Client: The target is a GAF domain-containing protein from Myxococcota, possibly one domain of a longer chain, and the binder is a 64-residue minibinder. How does the starting design sit?
Target: MRAALDGERDAVAIEATLACLLWETLVQTNWCGFYRRVGDRTLAVGPYQGTMGCLRIDFDRGVCGACARTHEVQLVPDVSRFPGHIACDDRTRSELVVPVVVGGELRAVLDLDSPHLAAFDRAEADLLVALVADVFAGATF
Starting design: NFLSVEELEERNKYRGEYGKEFYEARLELYKEYEAKTAGMSEEEKKELDHEFRRKLIRNIADFL

Predicted starting complex, target first:
Amino acid sequence: MRAALDGERDAVAIEATLACLLWETLVQTNWCGFYRRVGDRTLAVGPYQGTMGCLRIDFDRGVCGACARTHEVQLVPDVSRFPGHIACDDRTRSELVVPVVVGGELRAVLDLDSPHLAAFDRAEADLLVALVADVFAGATF
Amino acid sequence: NFLSVEELEERNKYRGEYGKEFYEARLELYKEYEAKTAGMSEEEKKELDHEFRRKLIRNIADFL
């Protein structure tokens, strides 16, 4: 058996691989990928699957911004009820954002969008939080 | 919210050797799910769907 990321420390490679596998696994998504921290309080799009999304997201905006500010997972069953939601794709109805925190610093967020309400649940979010923490533990950004 | 075994078998025809273990394991999970849920109503499958999705996510963790 071969581990796909065995010895891989490059954040882009880890991000691209995880986005690919999540896209293939969570068929309810219309966007699956990463936003990377590129300044003190700015996220820029990283590796992703889906249609073209937002290029930049400030920490003070959207579900991704809330995740970046708080270092806490954001499980949003209905984006129309989320104050300050950014509609990068008009089809999105629910969103799950998982922080990538390494060494106490926010490095990226994993963003999953779906055109279905409540497409993600707490059990899935908890598994993804654990998975992200594991695969990025040794990563270099 | 899920693909079918038939669709996954079709997709697997085009996979290279890298990642083969992931795609084959996913197909086996789908076969188990379809066998367990054959003849069930959507209400009867509800808890099995949650369990199945968790298994699919764990398959990523096991591969990586």

Consultant: Everything here, poses and rankings alike, is a computer model's estimate of the interface, not a laboratory measurement. In that model, the binder's third helix does most of the work. Its Ile57 and Ile60 lie against a greasy patch that includes the target's Leu21, Leu22, Leu26, Leu127 and Leu131. Nearby, His50, Arg53 and Arg54 meet the target's Ala123 and its acidic Asp121 and Glu124. At the end of the chain, Phe63 and Leu64 reach the target's Ala4, Leu5, Leu21 and Val135. On another side, the binder's Arg15, Tyr23 and Arg26 gather around the target's Glu24.

Client: Take a design with four changes: tyrosine 18 to methionine, glutamate 21 to lysine, isoleucine 60 to aspartate and alanine 61 to glutamate. How does it fare?

Consultant: It ranks far lower than the start, which remains the running best. Before, Tyr18 in a loop hydrogen-bonds to the backbone of the target's Ala4, Glu21 on helix 2 rests on Met1, and Ile60 on helix 3 is packed among Leu21, Leu22, Thr25 and Leu131. Ala61 only grazes Leu131. Afterwards the model can't place the binder with any confidence, so there are no new contacts to read. A charged aspartate among those leucines is a plausible cause, but the four changes aren't separated.

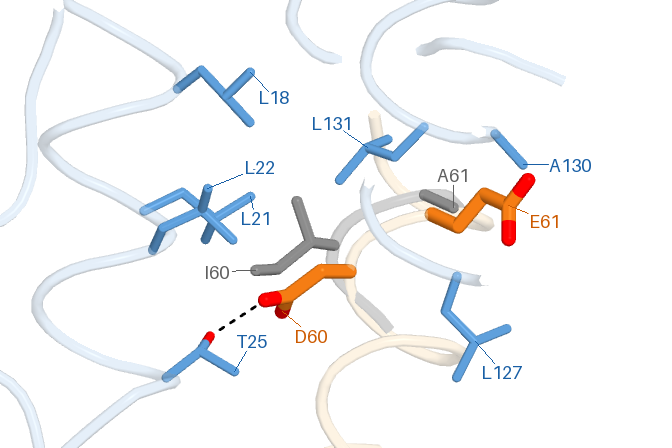
Isoleucine 60 to aspartate and alanine 61 to glutamate, with the old side chains in gray, the new ones in orange, and target residues including Leu21, Leu22, Thr25 and Leu131 in blue. Each close-up shows one of several predicted models, with close polar atoms joined by dashes; the text goes by what most predictions agree on, which may be fewer bonds.

Client: What about tyrosine 18 to leucine on its own?

Consultant: Predicted binding is essentially unchanged, and the start stays the running best. Tyr18's side chain gives up its hydrogen bond to the backbone of the target's Ala4, and Leu18 finds no lasting contact in its place. The likely reading is that this single polar contact, out in a loop, adds little to the modelled interface.

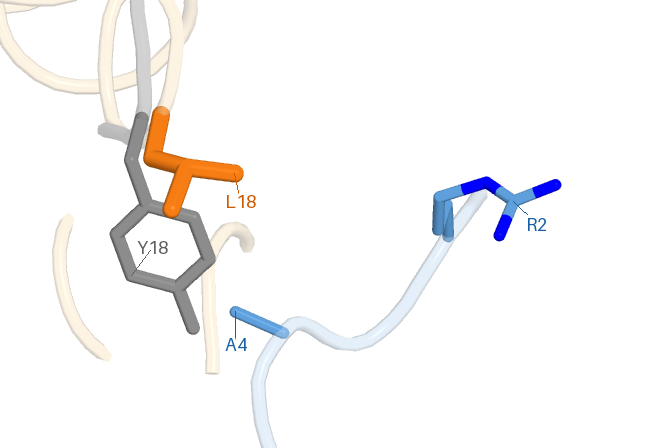
Tyrosine 18 to leucine, shown near the target's Arg2 and Ala4.

Client: And phenylalanine 63 to valine, near the end of helix 3?

Consultant: This one is predicted to be tolerated, with no real shift in rank, so the running best stands. Phe63 leans on the target's Ala4 and Leu21 and also forms a backbone-to-backbone hydrogen bond with Ala4. Val63 keeps that bond, which doesn't depend on the side chain, but loses the packing. The retained backbone bond may be part of why the smaller side chain is accepted.

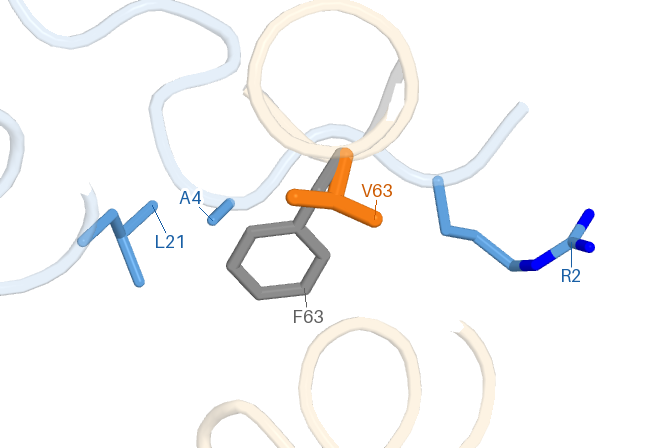
Phenylalanine 63 to valine, with the target's Arg2, Ala4 and Leu21.

Client: Now the loop at the start of the chain: phenylalanine 2 to isoleucine.

Consultant: The variant is expected to be a weaker binder, and the start is kept. Position 2 itself hardly explains it, since both Phe2 and Ile2 merely skim the target's Val27. The differences show up on helix 3, where Arg53 no longer rests on Leu26 and Ile60 no longer reaches Leu131, while His50 gains packing on Asp121. Why a change at position 2 goes with those shifts isn't clear from the contacts.

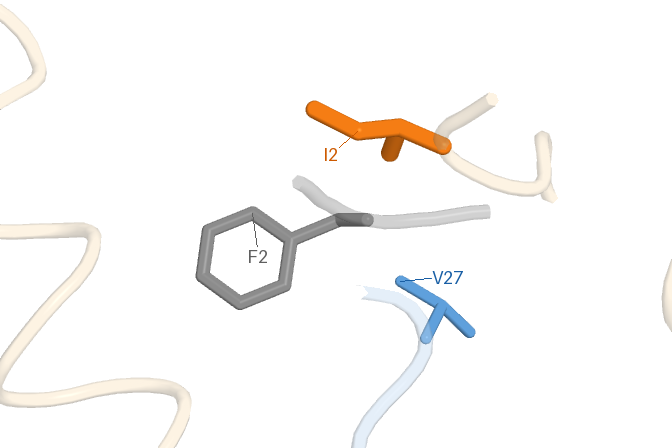
Phenylalanine 2 to isoleucine, beside the target's Val27.

Client: Consider three together: glutamate 21 to tryptophan, arginine 54 to valine and phenylalanine 63 to glutamate.

Consultant: Together they rank worse than the running best, which is still the start. Trp21, on helix 2, swaps Glu21's contact with the target's Met1 for a broader one with Arg2, Ala3 and Ala4. On helix 3, Val54 holds on to Leu127 but lets go of Ala123. Glu63 keeps the backbone bond to Ala4, yet its side chain now lies on Met1 instead of Ala4 and Leu21. Putting a charge where an aromatic ring had greasy neighbors may contribute, though the trio can't be untangled.

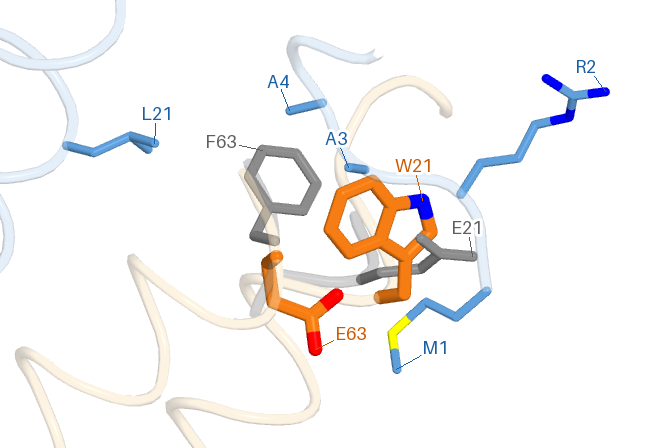
Phenylalanine 63 to glutamate and glutamate 21 to tryptophan, with target residues including Met1, Arg2, Ala4 and Leu21.

Client: Another set of four: tyrosine 18 to phenylalanine, arginine 26 to glutamate, alanine 38 to lysine and phenylalanine 52 to leucine.

Consultant: The set ranks higher and becomes the running best. The contacts don't say why. Phe18 loses Tyr18's hydrogen bond and only brushes the target's Ala4. On helix 2, Arg26 had bonded to the backbone of Glu24, whereas Glu26 just touches Glu24 and Thr25. Positions 38 and 52 have no lasting target contact before or after. Elsewhere, Arg11 gains a hydrogen bond to Glu24's backbone and His50 packs on Asp121, but Arg53 loses its salt bridge with Glu124. No single change can be credited.

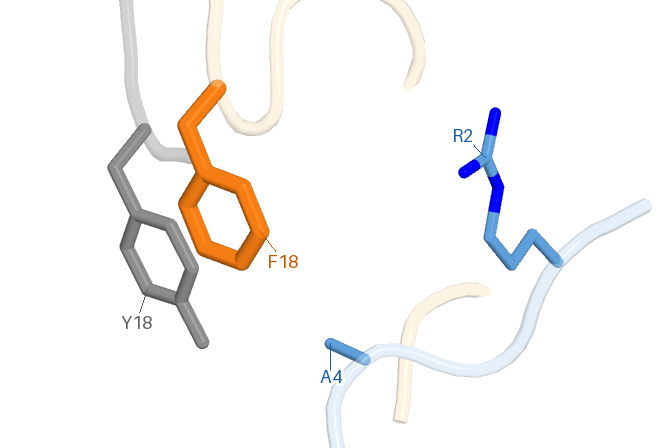
Tyrosine 18 to phenylalanine, near the target's Arg2 and Ala4.

Client: With that design as the base, what does asparagine 1 to glutamine do?

Consultant: Predicted binding is unchanged, and the running best stays put. At the very start of the chain, Asn1 hydrogen-bonds to the target's His116; Gln1 lies against the same histidine without that bond. Both side chains are polar amides differing mainly in length, which probably makes them interchangeable here.

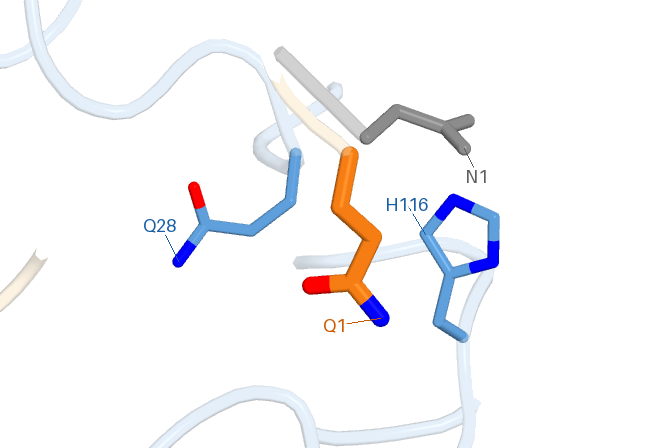
Asparagine 1 to glutamine, with the target's Gln28 and His116.

Client: Then four more: phenylalanine 18 back to tyrosine, glutamate 26 to glutamine, arginine 54 to glutamine and leucine 56 to aspartate.

Consultant: As a group they rank about level with the running best, so nothing is carried forward. Tyr18 recovers its hydrogen bond to the backbone of the target's Ala4. Gln26 grazes Glu24 and Thr25 just as Glu26 did. On helix 3, Gln54 loses Arg54's salt bridge with Asp121 but still packs on Ala123 and Leu127, and Asp56 stays against Thr25 as Leu56 did. Gains and losses may cancel within the group, so this doesn't show that each change is harmless.

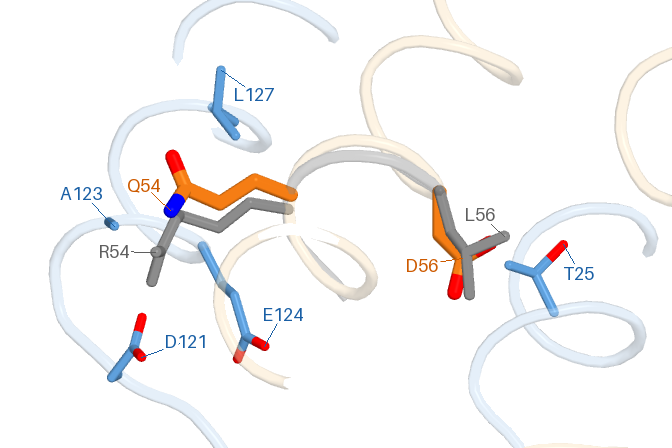
Arginine 54 to glutamine and leucine 56 to aspartate, with target residues including Thr25, Asp121, Glu124 and Leu127.

Client: Back to position 2: phenylalanine 2 to valine, alone.

Consultant: The change is predicted to be advantageous and is carried into the running best. Val2 touches the target's Val27 as lightly as Phe2 did. What differs is around it: Leu3 now packs on Val27, and Arg53 and Ile57 on helix 3 both rest on Leu26. Isoleucine at this position ranked worse, but against the original background, so the two results don't give a simple size rule.

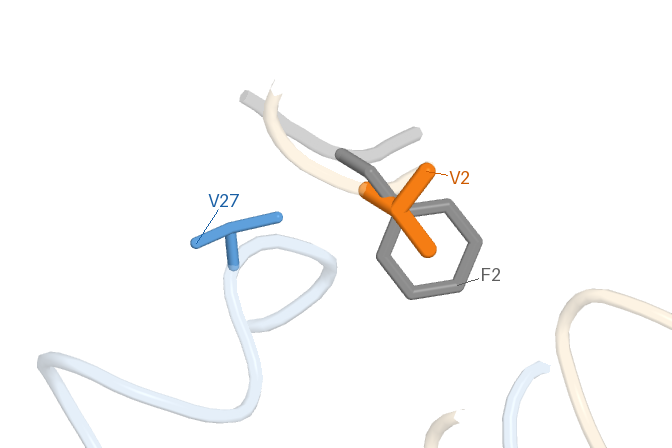
Phenylalanine 2 to valine, beside the target's Val27.

Client: How about asparagine 1 to glutamine again, now joined by glutamate 6 to lysine and tyrosine 14 to aspartate?

Consultant: The trio is expected to be a stronger binder, and it becomes the running best. Gln1 packs on the target's Gln28 and His116, where Asn1 had packed on Gln28 and hydrogen-bonded to His116. Positions 6, on helix 1, and 14, in a loop, lack steady target contacts either way. Arg53 gains a hydrogen bond to the backbone of Ala119. Since the glutamine alone made no difference on an earlier background, the gain can't be pinned on it, and the contacts don't settle the matter.

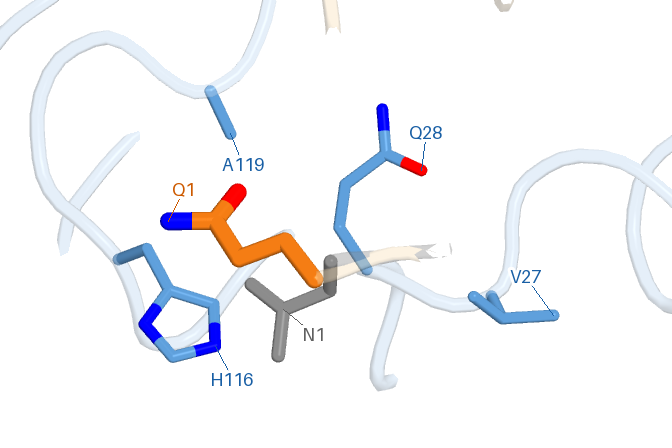
Asparagine 1 to glutamine, with the target's Val27, Gln28, His116 and Ala119.

Client: Try arginine 15 to glutamine, histidine 50 to arginine and aspartate 62 to glutamate.

Consultant: That combination ranks lower, leaving the running best as it was. Arg15, in a loop, has a salt bridge with the target's Glu24; the uncharged Gln15 makes no steady contact. On helix 3, His50 packs on Phe120, Asp121 and Glu124 and hydrogen-bonds to Glu124, whereas Arg50 trades all that for a salt bridge with Asp121. Asp62's faint touch on Met1 also goes. Losing the opposite charge beside Glu24 is one likely contributor, but it isn't isolated.

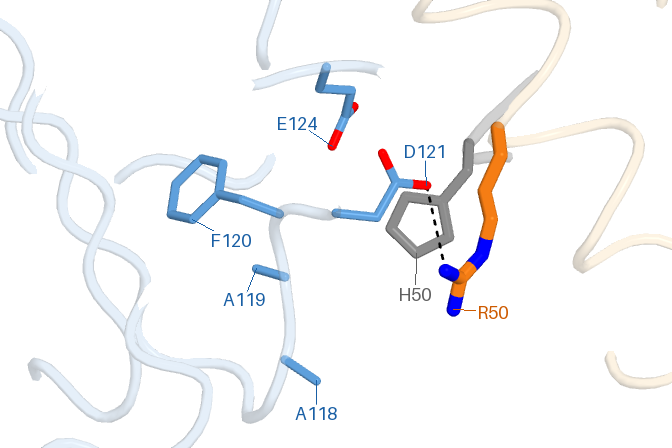
Histidine 50 to arginine, with target residues including Phe120, Asp121 and Glu124.

Client: And glutamine 1 to asparagine, arginine 11 to glutamine, leucine 56 to threonine and phenylalanine 63 to isoleucine?

Consultant: Predicted binding is sharply reduced, and the running best holds. Most direct contacts survive: Asn1 still meets the target's His116, Gln11 on helix 1 still bonds to Glu24's backbone, Thr56 still packs on Thr25, and Ile63 keeps Leu21 and the backbone bond to Ala4. Further along helix 3, though, Arg53 loses its bond to Ala119, Ile57 loses Leu26 and Ile60 loses Thr25. That loosening may matter, but which change brings it about is unknown.

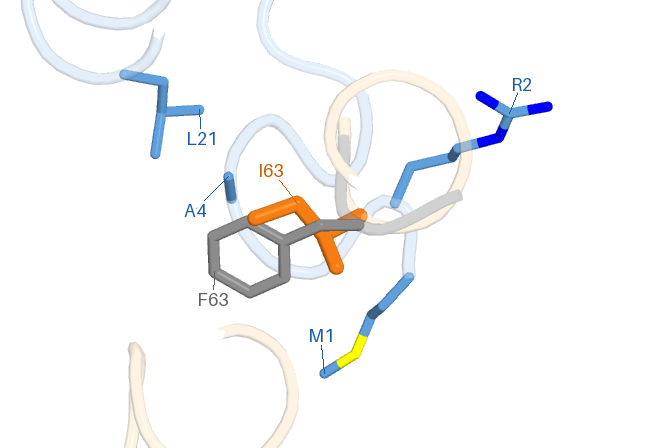
Phenylalanine 63 to isoleucine, with target residues including Met1, Ala4 and Leu21.

Client: What of leucine 64 to isoleucine, at the last residue?

Consultant: Rank is about the same, so Leu64 stays in the running best. Both residues form a backbone-to-backbone hydrogen bond with the target's Leu5 and pack on Leu5, Leu21 and Val135; Ile64 adds Leu18. Two greasy side chains of equal size plausibly serve this pocket equally well.

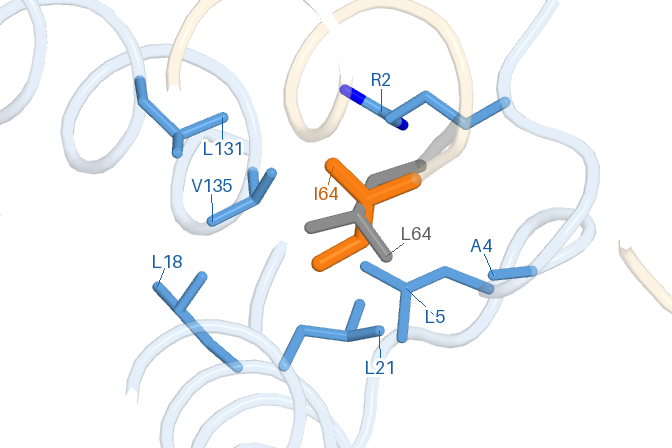
Leucine 64 to isoleucine, with target residues including Leu5, Leu18, Leu21 and Val135.

Client: Now glutamine 1 to leucine, arginine 58 to valine, phenylalanine 63 to methionine and leucine 64 to tyrosine.

Consultant: This design ranks worse, and the running best is retained. Leu1 barely meets the target's Val27 and Gln28, losing His116. Val58, on helix 3, still packs on Leu127. Met63 shifts from Leu21 toward Leu5, and Tyr64 loses both Leu21 and the backbone bond to Leu5. With neither end residue on Leu21 any longer, weaker greasy packing there is a reasonable suspect, though only as one of four changes.

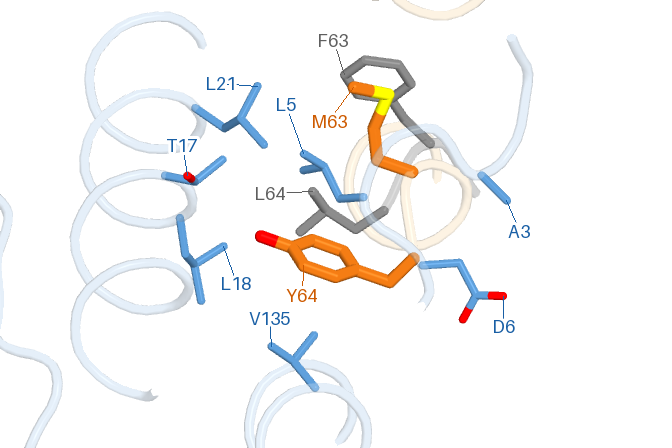
Leucine 64 to tyrosine and phenylalanine 63 to methionine, with target residues including Leu5, Leu18, Leu21 and Val135.

Client: Arginine 11 to lysine, by itself?

Consultant: It is predicted to be tolerated, neither gaining nor losing ground, and the running best keeps Arg11. Lys11 retains the side-chain hydrogen bond to the backbone of the target's Glu24, though not Arg11's packing on that residue. The positive charge beside an acidic residue is preserved, which probably helps.

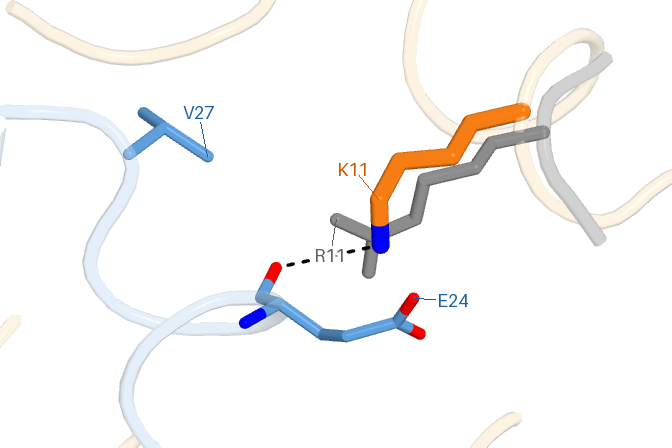
Arginine 11 to lysine, with the target's Glu24 and Val27.

Client: And isoleucine 57 to lysine, isoleucine 60 to valine and leucine 64 to isoleucine together?

Consultant: They are predicted to be badly damaging, and the running best is untouched. Ile57 had packed on the target's Leu26, Glu124, Leu127 and Leu128, and Ile60 on Leu21, Leu22 and Thr25; now the model offers no trustworthy pose. Isoleucine 64 was tolerated alone, so suspicion falls on the other two or on the combination. A charged lysine in the leucine patch is the likelier problem.

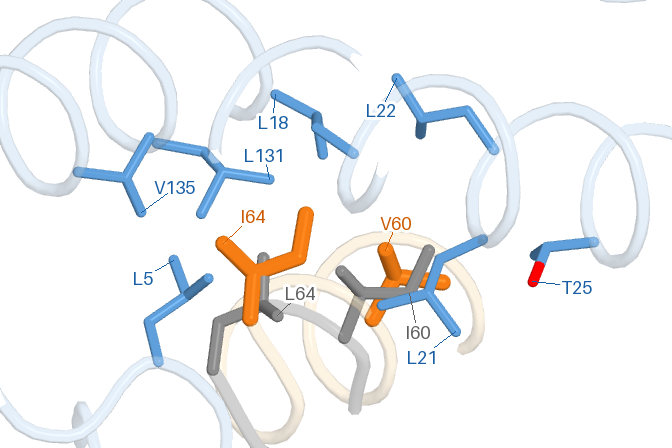
Leucine 64 to isoleucine and isoleucine 60 to valine, laid onto the earlier design's pose, with target residues including Leu5, Leu21, Leu22 and Val135.

Client: Which design finishes on top?

Consultant: The one carrying glutamine 1, valine 2, lysine 6, aspartate 14, phenylalanine 18, glutamate 26, lysine 38 and leucine 52. It ranks far better than the start, with a confidently modelled interface.
Final design: QVLSVKELEERNKDRGEFGKEFYEAELELYKEYEAKTKGMSEEEKKELDHELRRKLIRNIADFL

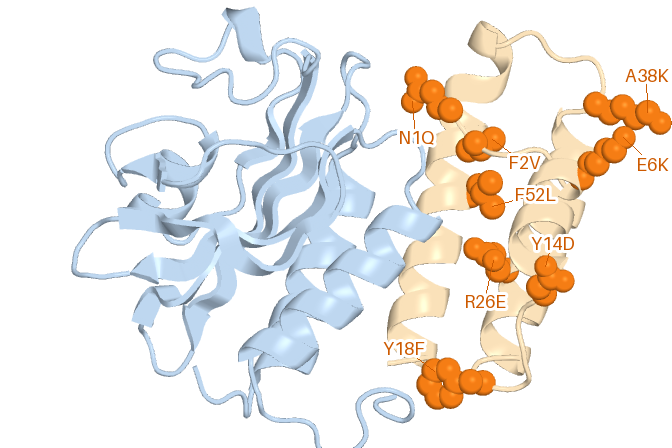
The whole final complex, with the target in pale blue, the binder in pale orange, and the side chains that differ from the start as orange spheres.

Client: So what does this target want from a binder?

Consultant: The predictions favor a greasy third helix with positive charge around it. Positions 57 and 60 face the target's leucines and seem to need uncharged, greasy side chains; both designs that put a charge there collapsed, though always alongside other changes. At 63 and 64, greasy side chains suit Ala4, Leu5, Leu21 and Val135. Valine 63 and isoleucine 64 were each tolerated alone, while the groups with glutamate 63 or tyrosine 64 ranked worse.

Around the acidic Glu24, Asp121 and Glu124, the final design uses Arg11, Arg15, Arg53 and Arg54, plus His50. Lysine can stand in at 11. Losing the charge at 15 came with a worse rank, but in a group, and glutamine 54 passed within another group, so that arginine looks helpful rather than essential.

Position 18 is forgiving, and position 1 accepts asparagine or glutamine. At position 2, valine is the favored choice on the later background. Several gains came with changes that hardly touch the target, so a contact list alone won't predict every improvement. The clearest thing to avoid is charge buried against the leucine patch.